# An antibody Fv against a heavy-metal-associated domain

A surface that mixes acids, bases and small nonpolar patches poses a matching problem, since a binder must accommodate both charge and shape. The target here, a heavy-metal-associated domain-containing protein from Flavobacteriaceae, spreads such a site across helices, strands and loops.

Target: MSFLSENVIPGNYGKKFTTDAKHPDEFKQIEENLMKLDGVKDVMFENGSKPTVFVIHTNKVVTVKAIEDKVKELELHAVPTGPFFPLA

Starting Fv: VH: QVQLVQSGGGVVQPRRSLRLSCAASGFTISESDMHWVRQAPGKGLEWVAVIEDDEGNKYYADSVKGRFTVSRDNSKNTLYLQMNSLRAEDTSVYYCARGRPITLDDGGEDYWIFTWGQGTLVTVSS VL: QPVLTQPPSASGSPGQRVTISCSGSSSNIGSGGVNWYQQLPGTAPKLLIYSNNKQASGVPDRFSGSKSGTSASLAISGLQSEDEAVYYCAASDSSSDSYAVFGGGTKLTVL

The two are predicted to dock like this:
């Protein structure tokens, strides 16, 4: 496994992140800001999860760093968790 | 822009009280963990207290338990530290600070502090 | 005396790499995230590294963090004169229910 494959999410894949966001207005801000990234198809928060988790689905290559940086613009943060997985 | 602006410091005699204020702008204070951290002159950082987001559970360092009370006024978006029974060893610059926990991939927690006020000096001397 | 142990000082020349160690226990570094703070003279602390190895907003990649077991390290590459500061490691501590315990600080001198 190369380091690039861990930090680069292929198109048509999903990736989970934990976040320090806790409130619905923050979830909406993260979703809206991440949807600005080329290659992000949608963003879904797992309802009631502890820790707070969101899933990104891609339609083009997206880096983990691009996602982390986009969340940082909101003074919120995201940490990748688990492997990325292919979409159906 | 996010800011924490502090006030209320000064010189005070031992066994007396003082209340510190920390006015927040650019975010809603009740939606973050709000901390007090102090630094004695020439010394390192010491965590003092936190009031958690939402329900506002409060936690204190052993060195201040029973003497200090953290609180907030959401209508003024302001954090407070009430310091009673002050001692010479409480002499410090007091920082208010904003934090939020995050859970790491291995399940561990990170209780990091990312926005700091400018600090206010409290001197306890007779 | 601080719960986390750091060397009291470190030094390096411009352009070089310096590392600052931080030693803790299973109740703090061993079980949670490590943060690093920079405090320039006369200023409030500033977050550099959170969650062991993530740069805070506006922090260049030449600042990096790592953790192994109950120890952590801050590395600064391409050392610059403005990096002269005191650096603190921090973690939560489950044995004392503390949201943060800090190292004693490492004063970095750029020669």
């Amino acid at each position: 496994m190369s380091f690039l494959s861990e930090n680069v999410i292929p198109g048509n894949y999903g990736k989970k992140f934990t976040t320090d966001a806790k409130h619905p207005d923050e979830f909406k801000q993260i979703e809206e800001n991440l949807m600005k990234l080329d290659g992000v198809k949608d963003v879904m928060f797992e309802n009631g999860s502890k820790p707070t988790v969101f899933v990104i689905h891609t339609n083009k290559v997206v880096t983990v760093k691009a996602i982390e940086d986009k969340v940082k613009e909101l003074e919120l943060h995201a940490v990748p968790t688990g492997p990325f997985f292919p979409l159906a | 822009q996010v800011q924490l602006v502090q006030s209320g410091g000064g010189v005070v005699q031992p066994r007396r009280s003082l209340r510190l204020s920390c006015a927040a702008s650019g975010f809603t204070i009740s939606e973050s963990d709000m901390h007090w951290v102090r630094q004695a002159p020439g010394k390192g950082l010491e965590w003092v207290a936190v009031i958690e987001d939402d329900e506002g559970n409060k936690y204190y360092a052993d060195s201040v338990k029973g003497r200090f009370t953290v609180s907030r006024d959401n209508s003024k978006n302001t954090l407070y530290l009430q310091m009673n029974s002050l001692r010479a060893e409480d002499t410090s610059v007091y920082y208010c600070a904003r934090g939020r926990p995050i859970t790491l991939d291995d399940g561990g927690e990170d209780y990091w502090i990312f926005t700091w006020g400018q600090g206010t000096l409290v001197t306890v001397s007779s | 005396q601080p719960v986390l142990t750091q060397p009291p000082s470190a030094s390096g020349s411009p352009g070089q790499r310096v590392t600052i160690s931080c030693s803790g226990s299973s109740s703090n570094i061993g079980s949670g995230g490590v943060n690093w703070y920079q405090q320039l003279p006369g200023t409030a602390p500033k977050l550099l590294i959170y969650s062991n190895n993530k740069q805070a907003s506006g922090v260049p990649d030449r600042f990096s963090g790592s953790k192994s077991g109950t120890s952590a390290s801050l590395a600064i590459s391409g050392l610059q004169s403005e990096d002269e500061a005191v650096y603190y490691c921090a973690a939560s501590d489950s044995s004392s229910d503390s949201y943060a315990v800090f190292g004693g600080g490492t004063k970095l001198t750029v020669l």

All structures and effects on binding come from computational prediction, not measurement. Numbering is sequential along each chain and follows no antibody convention. Each variant is built on and compared with the reference, the best design so far.

## Helix, loop and strand contacts

Against the starting reference, light Tyr50 to Trp likely loses on binding. This framework tyrosine rests against target Lys72 and His77. The variant has no reliable pose, so poor accommodation of the larger ring is only a guess.

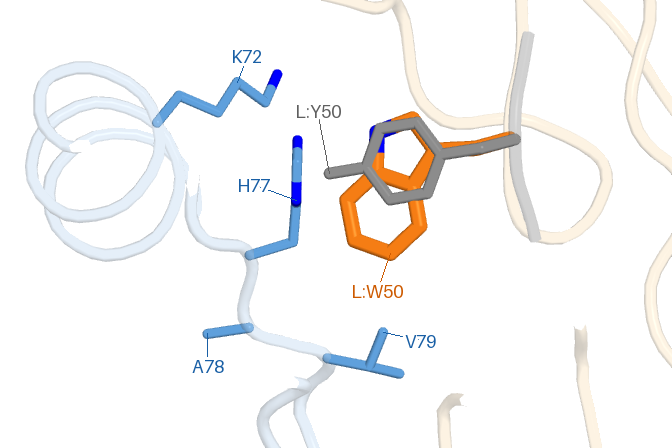
Light Tyr50 (gray) to Trp (orange), overlaid on the earlier pose, with target Lys72, His77, Ala78 and Val79 in blue. Only one of the repeated predictions is pictured each time, with dashes for its possible hydrogen bonds; the text follows the consensus of the predictions, so the two can differ.

With heavy Glu31 to Arg, the Fv is predicted to bind more strongly. In CDR-H1, glutamate lies against target His23, close to the like charges of Asp25 and Glu26. Arginine keeps the His23 contact and forms a salt bridge with Asp25, plausibly turning repulsion into attraction. Heavy Arg100 also gains a bridge to target Asp20. This variant becomes the reference.

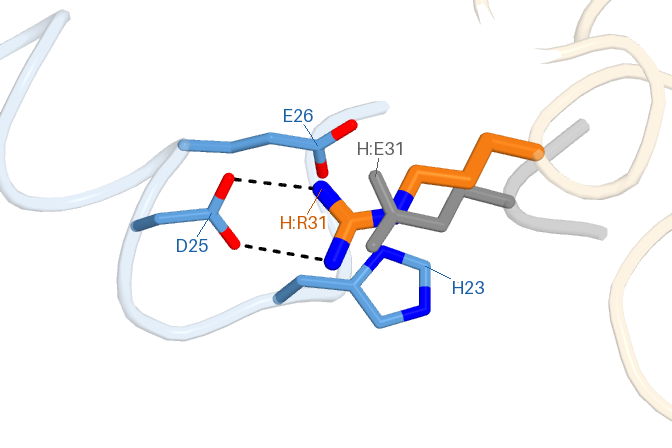
Heavy Glu31 to Arg beside target His23, Asp25 and Glu26.

The heavy Ile102 to Leu variant is expected to bind far less strongly. This CDR-H3 isoleucine nestles against target Thr19, His77, Ala78 and Val79, whereas leucine yields no dependable pose. The two are isomers, which suggests that the position of the branch matters here.

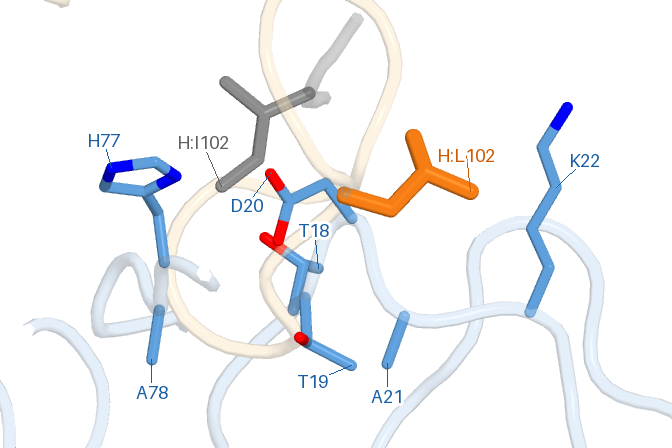
Heavy Ile102 to Leu, overlaid on the earlier pose, near target Thr19, His77 and Ala78.

Changing light Lys54 to Arg improves predicted binding. Both side chains pair with target Glu68 from CDR-L2, but arginine also reaches Pro80, perhaps because its broad guanidinium group offers packing surface as well as charge. Heavy Arg31 now bridges target Glu26 too. The mutation joins the reference.

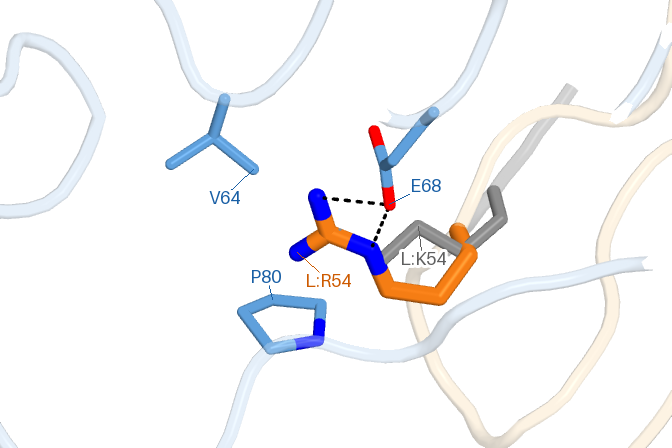
Light Lys54 to Arg with target Val64, Glu68 and Pro80.

## Around the target's charged side chains

The computed effect of returning heavy Arg31 to Glu is a large reduction in binding. Contact with target His23 survives, but the bridges to Asp25 and Glu26 give way to like charges in proximity, and heavy Arg100 loses its bridge to target Asp20. This acidic patch appears to favor a cation.

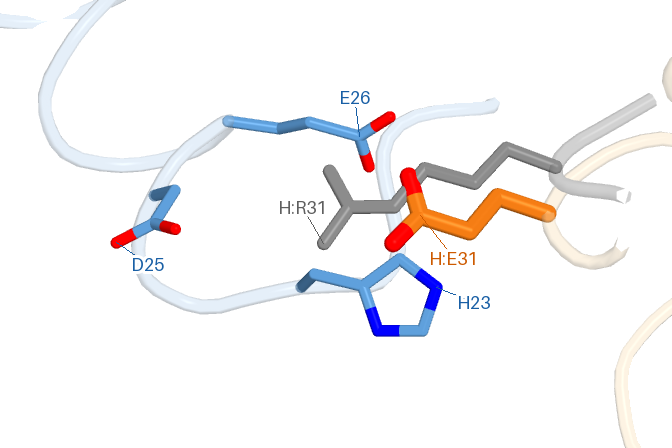
Heavy Arg31 to Glu beside target His23, Asp25 and Glu26.

The light Arg54 to Tyr variant is judged much worse in predicted binding. The ring lies against target Glu68, Val79 and Pro80 but cannot form the Glu68 salt bridge. Extra packing seemingly does not replace the charge that both lysine and arginine supply.

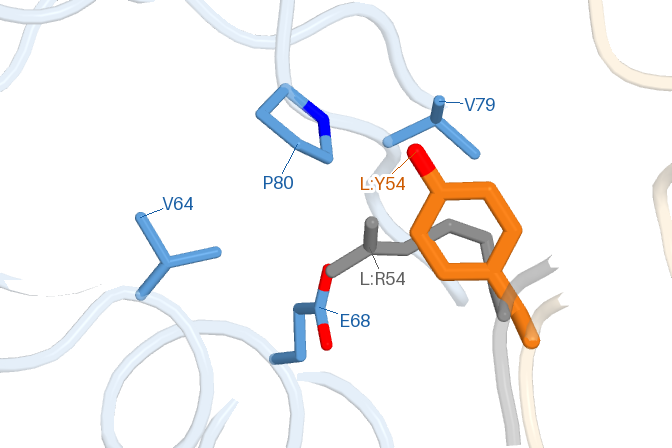
Light Arg54 to Tyr among target Val64, Glu68, Val79 and Pro80.

Against the reference, light Tyr50 to Glu likely loses heavily on binding. Glutamate makes a salt bridge with target Lys72 but gives up the ring's packing there and on His77, while light Arg54 loses contact with target Pro80. The new ion pair appears to be worth less than tyrosine's fit.

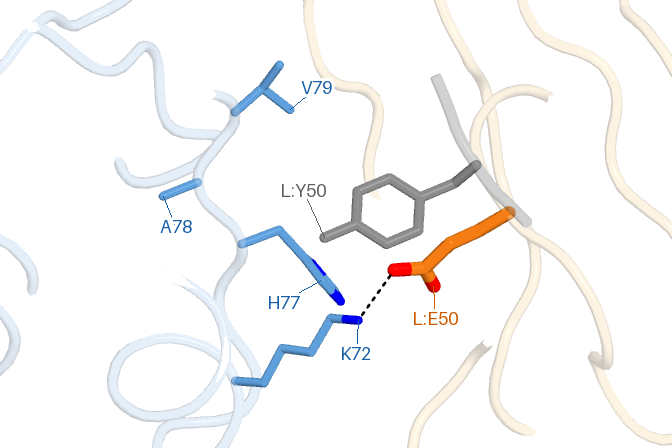
Light Tyr50 to Glu near target Lys72, His77, Ala78 and Val79.

With heavy Asp53 to Tyr, the Fv is predicted to be a far weaker binder. The CDR-H2 aspartate forms a salt bridge with target Lys22, which a neutral ring cannot do. No trustworthy pose emerges, so lost charge and added bulk both remain possible causes.

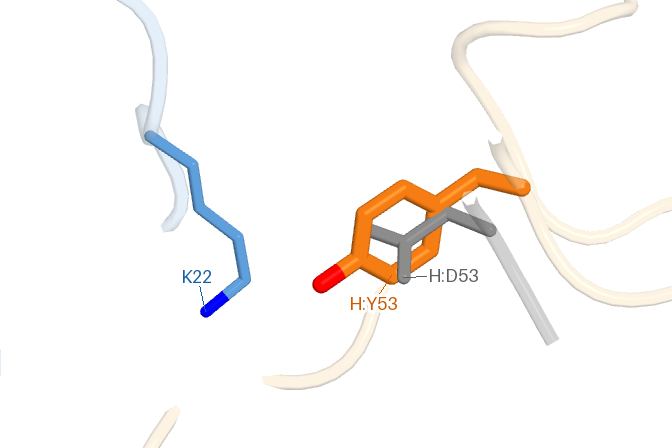
Heavy Asp53 to Tyr beside target Lys22.

## CDR-H1, CDR-H2 and CDR-L2

The variant combining heavy Arg31 to Gln with light Ser57 to Val is expected to bind much less strongly. Glutamine keeps the contact with target His23 but loses the bridges to Asp25 and Glu26. In CDR-L2, valine packs against target Lys72, which serine only grazes. This variant alone cannot apportion the loss.

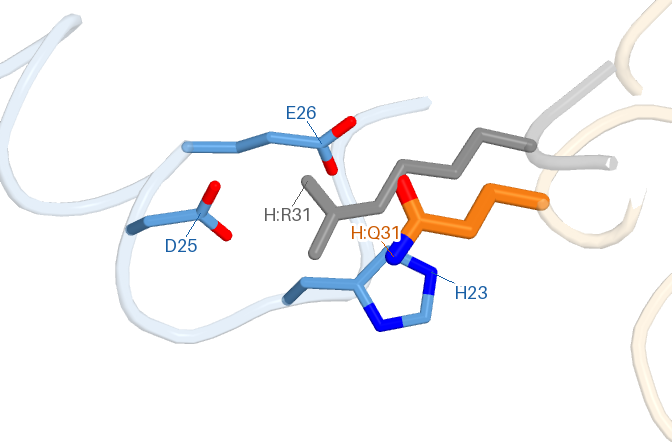
Heavy Arg31 to Gln near target His23, Asp25 and Glu26.

Changing heavy Asp53 to Gln and light Ser51 to Asn brings a steep decline in predicted binding. The aspartate pairs with target Lys22, while the CDR-L2 serine only brushes target Val79. The variant's pose is unreliable. Losing the salt bridge would fit the Tyr53 result, but the asparagine may also contribute.

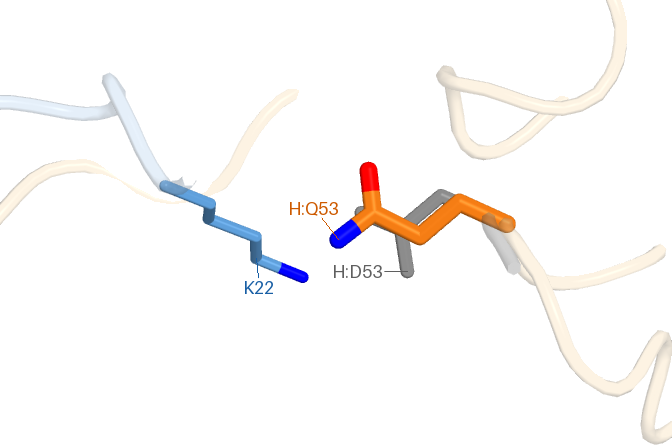
Heavy Asp53 to Gln, overlaid on the earlier pose, beside target Lys22.

The computed effect of heavy Arg31 to Gln alone is sharply reduced binding. Target His23 remains in contact, but the Asp25 and Glu26 bridges disappear, as does the one between heavy Arg100 and target Asp20. A new bridge from light Asp61 to target Lys65 does not compensate. Glutamine thus suffices for a large loss without light Val57, suggesting that positive charge matters beyond merely avoiding repulsion.

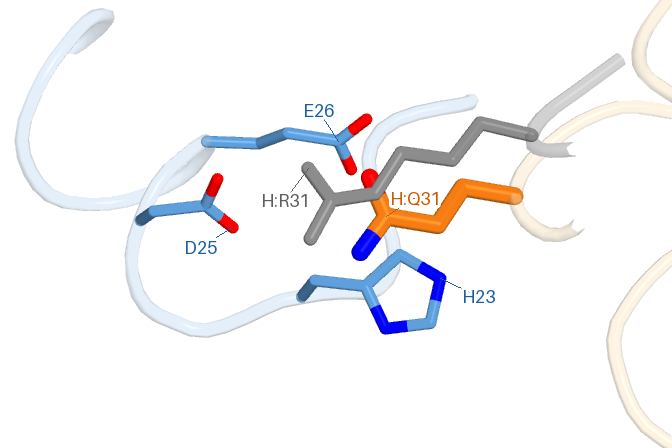
Heavy Arg31 to Gln with target His23, Asp25 and Glu26.

## CDR-H3 and the adjoining light chain

The variant carrying heavy Leu104 to Phe and heavy Asp105 to Glu is judged better in predicted binding. Leucine has no persistent target contact, whereas phenylalanine skims Thr18, Pro51 and Val79. Glutamate, one methylene longer than aspartate, keeps the hydrogen bond to target Thr81 and trades one to the Gly82 backbone for a salt bridge with Lys16. Either mutation could be responsible, and both enter the reference.

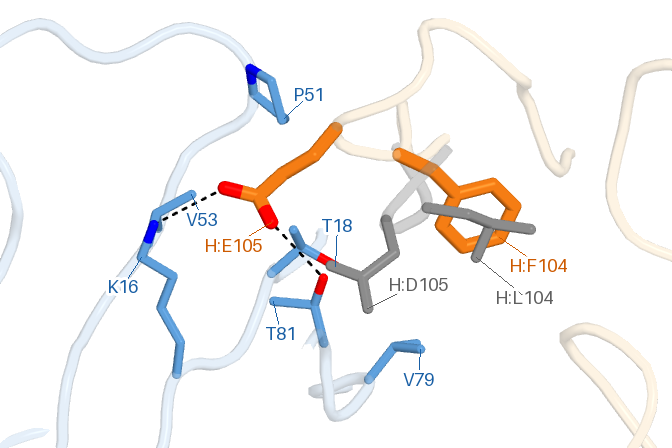
Heavy Leu104 to Phe and Asp105 to Glu, with the old binder overlaid on the new pose, near target Lys16, Thr18, Pro51, Val79 and Thr81.

Against the reference, light Ser57 to Gly likely ties on binding. Both residues make only glancing contact with target Lys72, so the hydroxyl probably contributes little. The reference keeps serine.

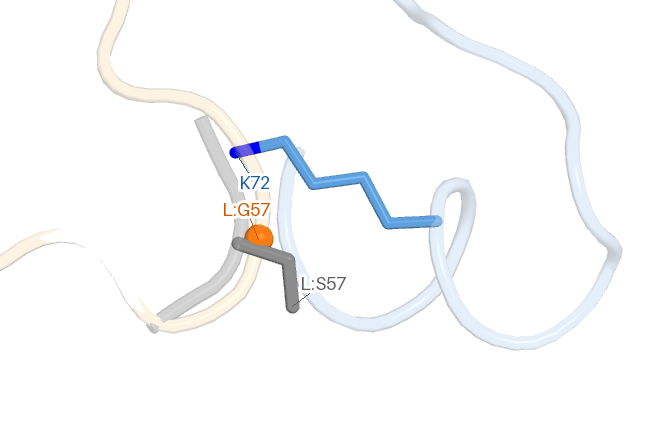
Light Ser57 to Gly beside target Lys72.

With light Tyr50 to Lys, the Fv is predicted to be a much weaker binder and has no credible pose. The mutation removes the ring from target Lys72 and His77 and may put like charges together. Since tryptophan and glutamate also fare worse, tyrosine's particular size and shape seem to suit this spot.

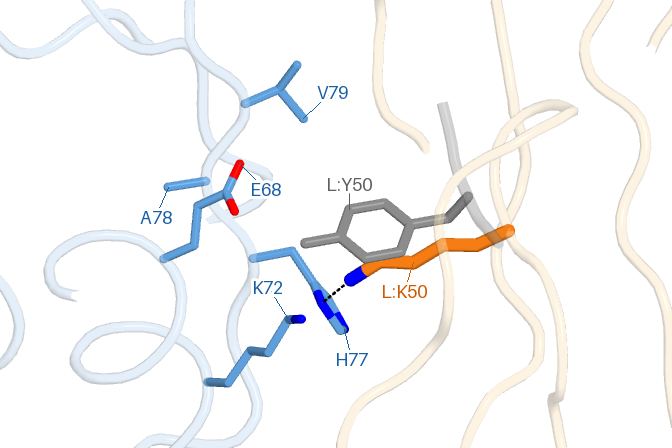
Light Tyr50 to Lys near target Glu68, Lys72, His77 and Val79.

The heavy Trp112 to Ile variant is expected to bind more strongly. Tryptophan hydrogen-bonds to target Asp20 and His77 and packs against both and Val79, while isoleucine touches only His77. Elsewhere, heavy Ile102 gains contact with target Asp20 and light Asp61 bridges target Lys65, but other packing is lost. The contacts do not clearly explain the gain, though a smaller side chain may let the loop settle. This variant becomes the reference.

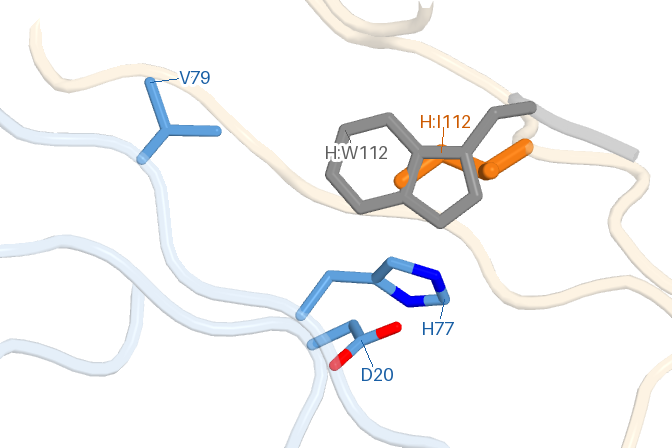
Heavy Trp112 to Ile with target Asp20, His77 and Val79.

Changing heavy Phe114 to Arg causes a large decline in predicted binding. Phenylalanine packs against target His77. Arginine keeps that contact and adds a hydrogen bond to it and a salt bridge to Asp20. However, heavy Arg100 loses its own Asp20 bridge and its Leu76 contact, and heavy Phe104 leaves target Val79. The two arginines may be competing for one carboxylate.

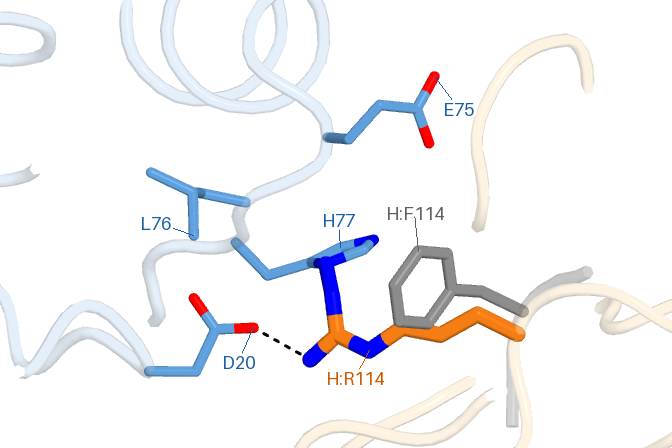
Heavy Phe114 to Arg near target Asp20, Glu75, Leu76 and His77.

## What the target asks of a binder

The best design carries heavy Arg31, Phe104, Glu105 and Ile112 with light Arg54. Its modelled interface is confident, and its predicted binding is far better than that of the starting Fv.

Final Fv: VH: QVQLVQSGGGVVQPRRSLRLSCAASGFTISRSDMHWVRQAPGKGLEWVAVIEDDEGNKYYADSVKGRFTVSRDNSKNTLYLQMNSLRAEDTSVYYCARGRPITFEDGGEDYIIFTWGQGTLVTVSS VL: QPVLTQPPSASGSPGQRVTISCSGSSSNIGSGGVNWYQQLPGTAPKLLIYSNNRQASGVPDRFSGSKSGTSASLAISGLQSEDEAVYYCAASDSSSDSYAVFGGGTKLTVL

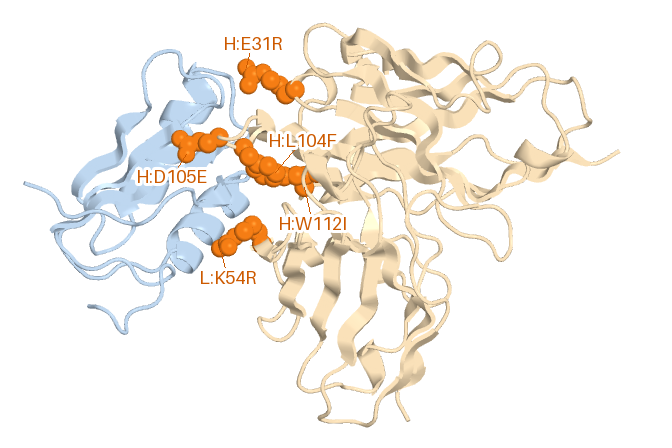
The final complex, with the target pale blue, the binder pale orange and side chains that differ from the start as orange spheres.

The predictions favor arginine at heavy 31, facing target Asp25 and Glu26, and at light 54, facing target Glu68 and Pro80. They also favor keeping heavy Asp53 opposite target Lys22. Heavy Arg98 and Arg100, never mutated, pair with target Glu75 and with Asp20 and Glu26, respectively.

Around target His77 and Val79, the predictions favor uncharged side chains of the right shape: light Tyr50 and heavy Ile102, Ile112 and Phe114. Heavy Phe104 and Glu105 are supported only as a pair, reaching target Val79, Lys16 and Thr81. Light 57 tolerates serine or glycine.

The changes to avoid, on these predictions, are removing the charge at heavy 31, heavy 53 or light 54, replacing heavy Ile102 with leucine, enlarging light Tyr50, and putting a charge at light 50 or heavy 114, even where it forms a new salt bridge.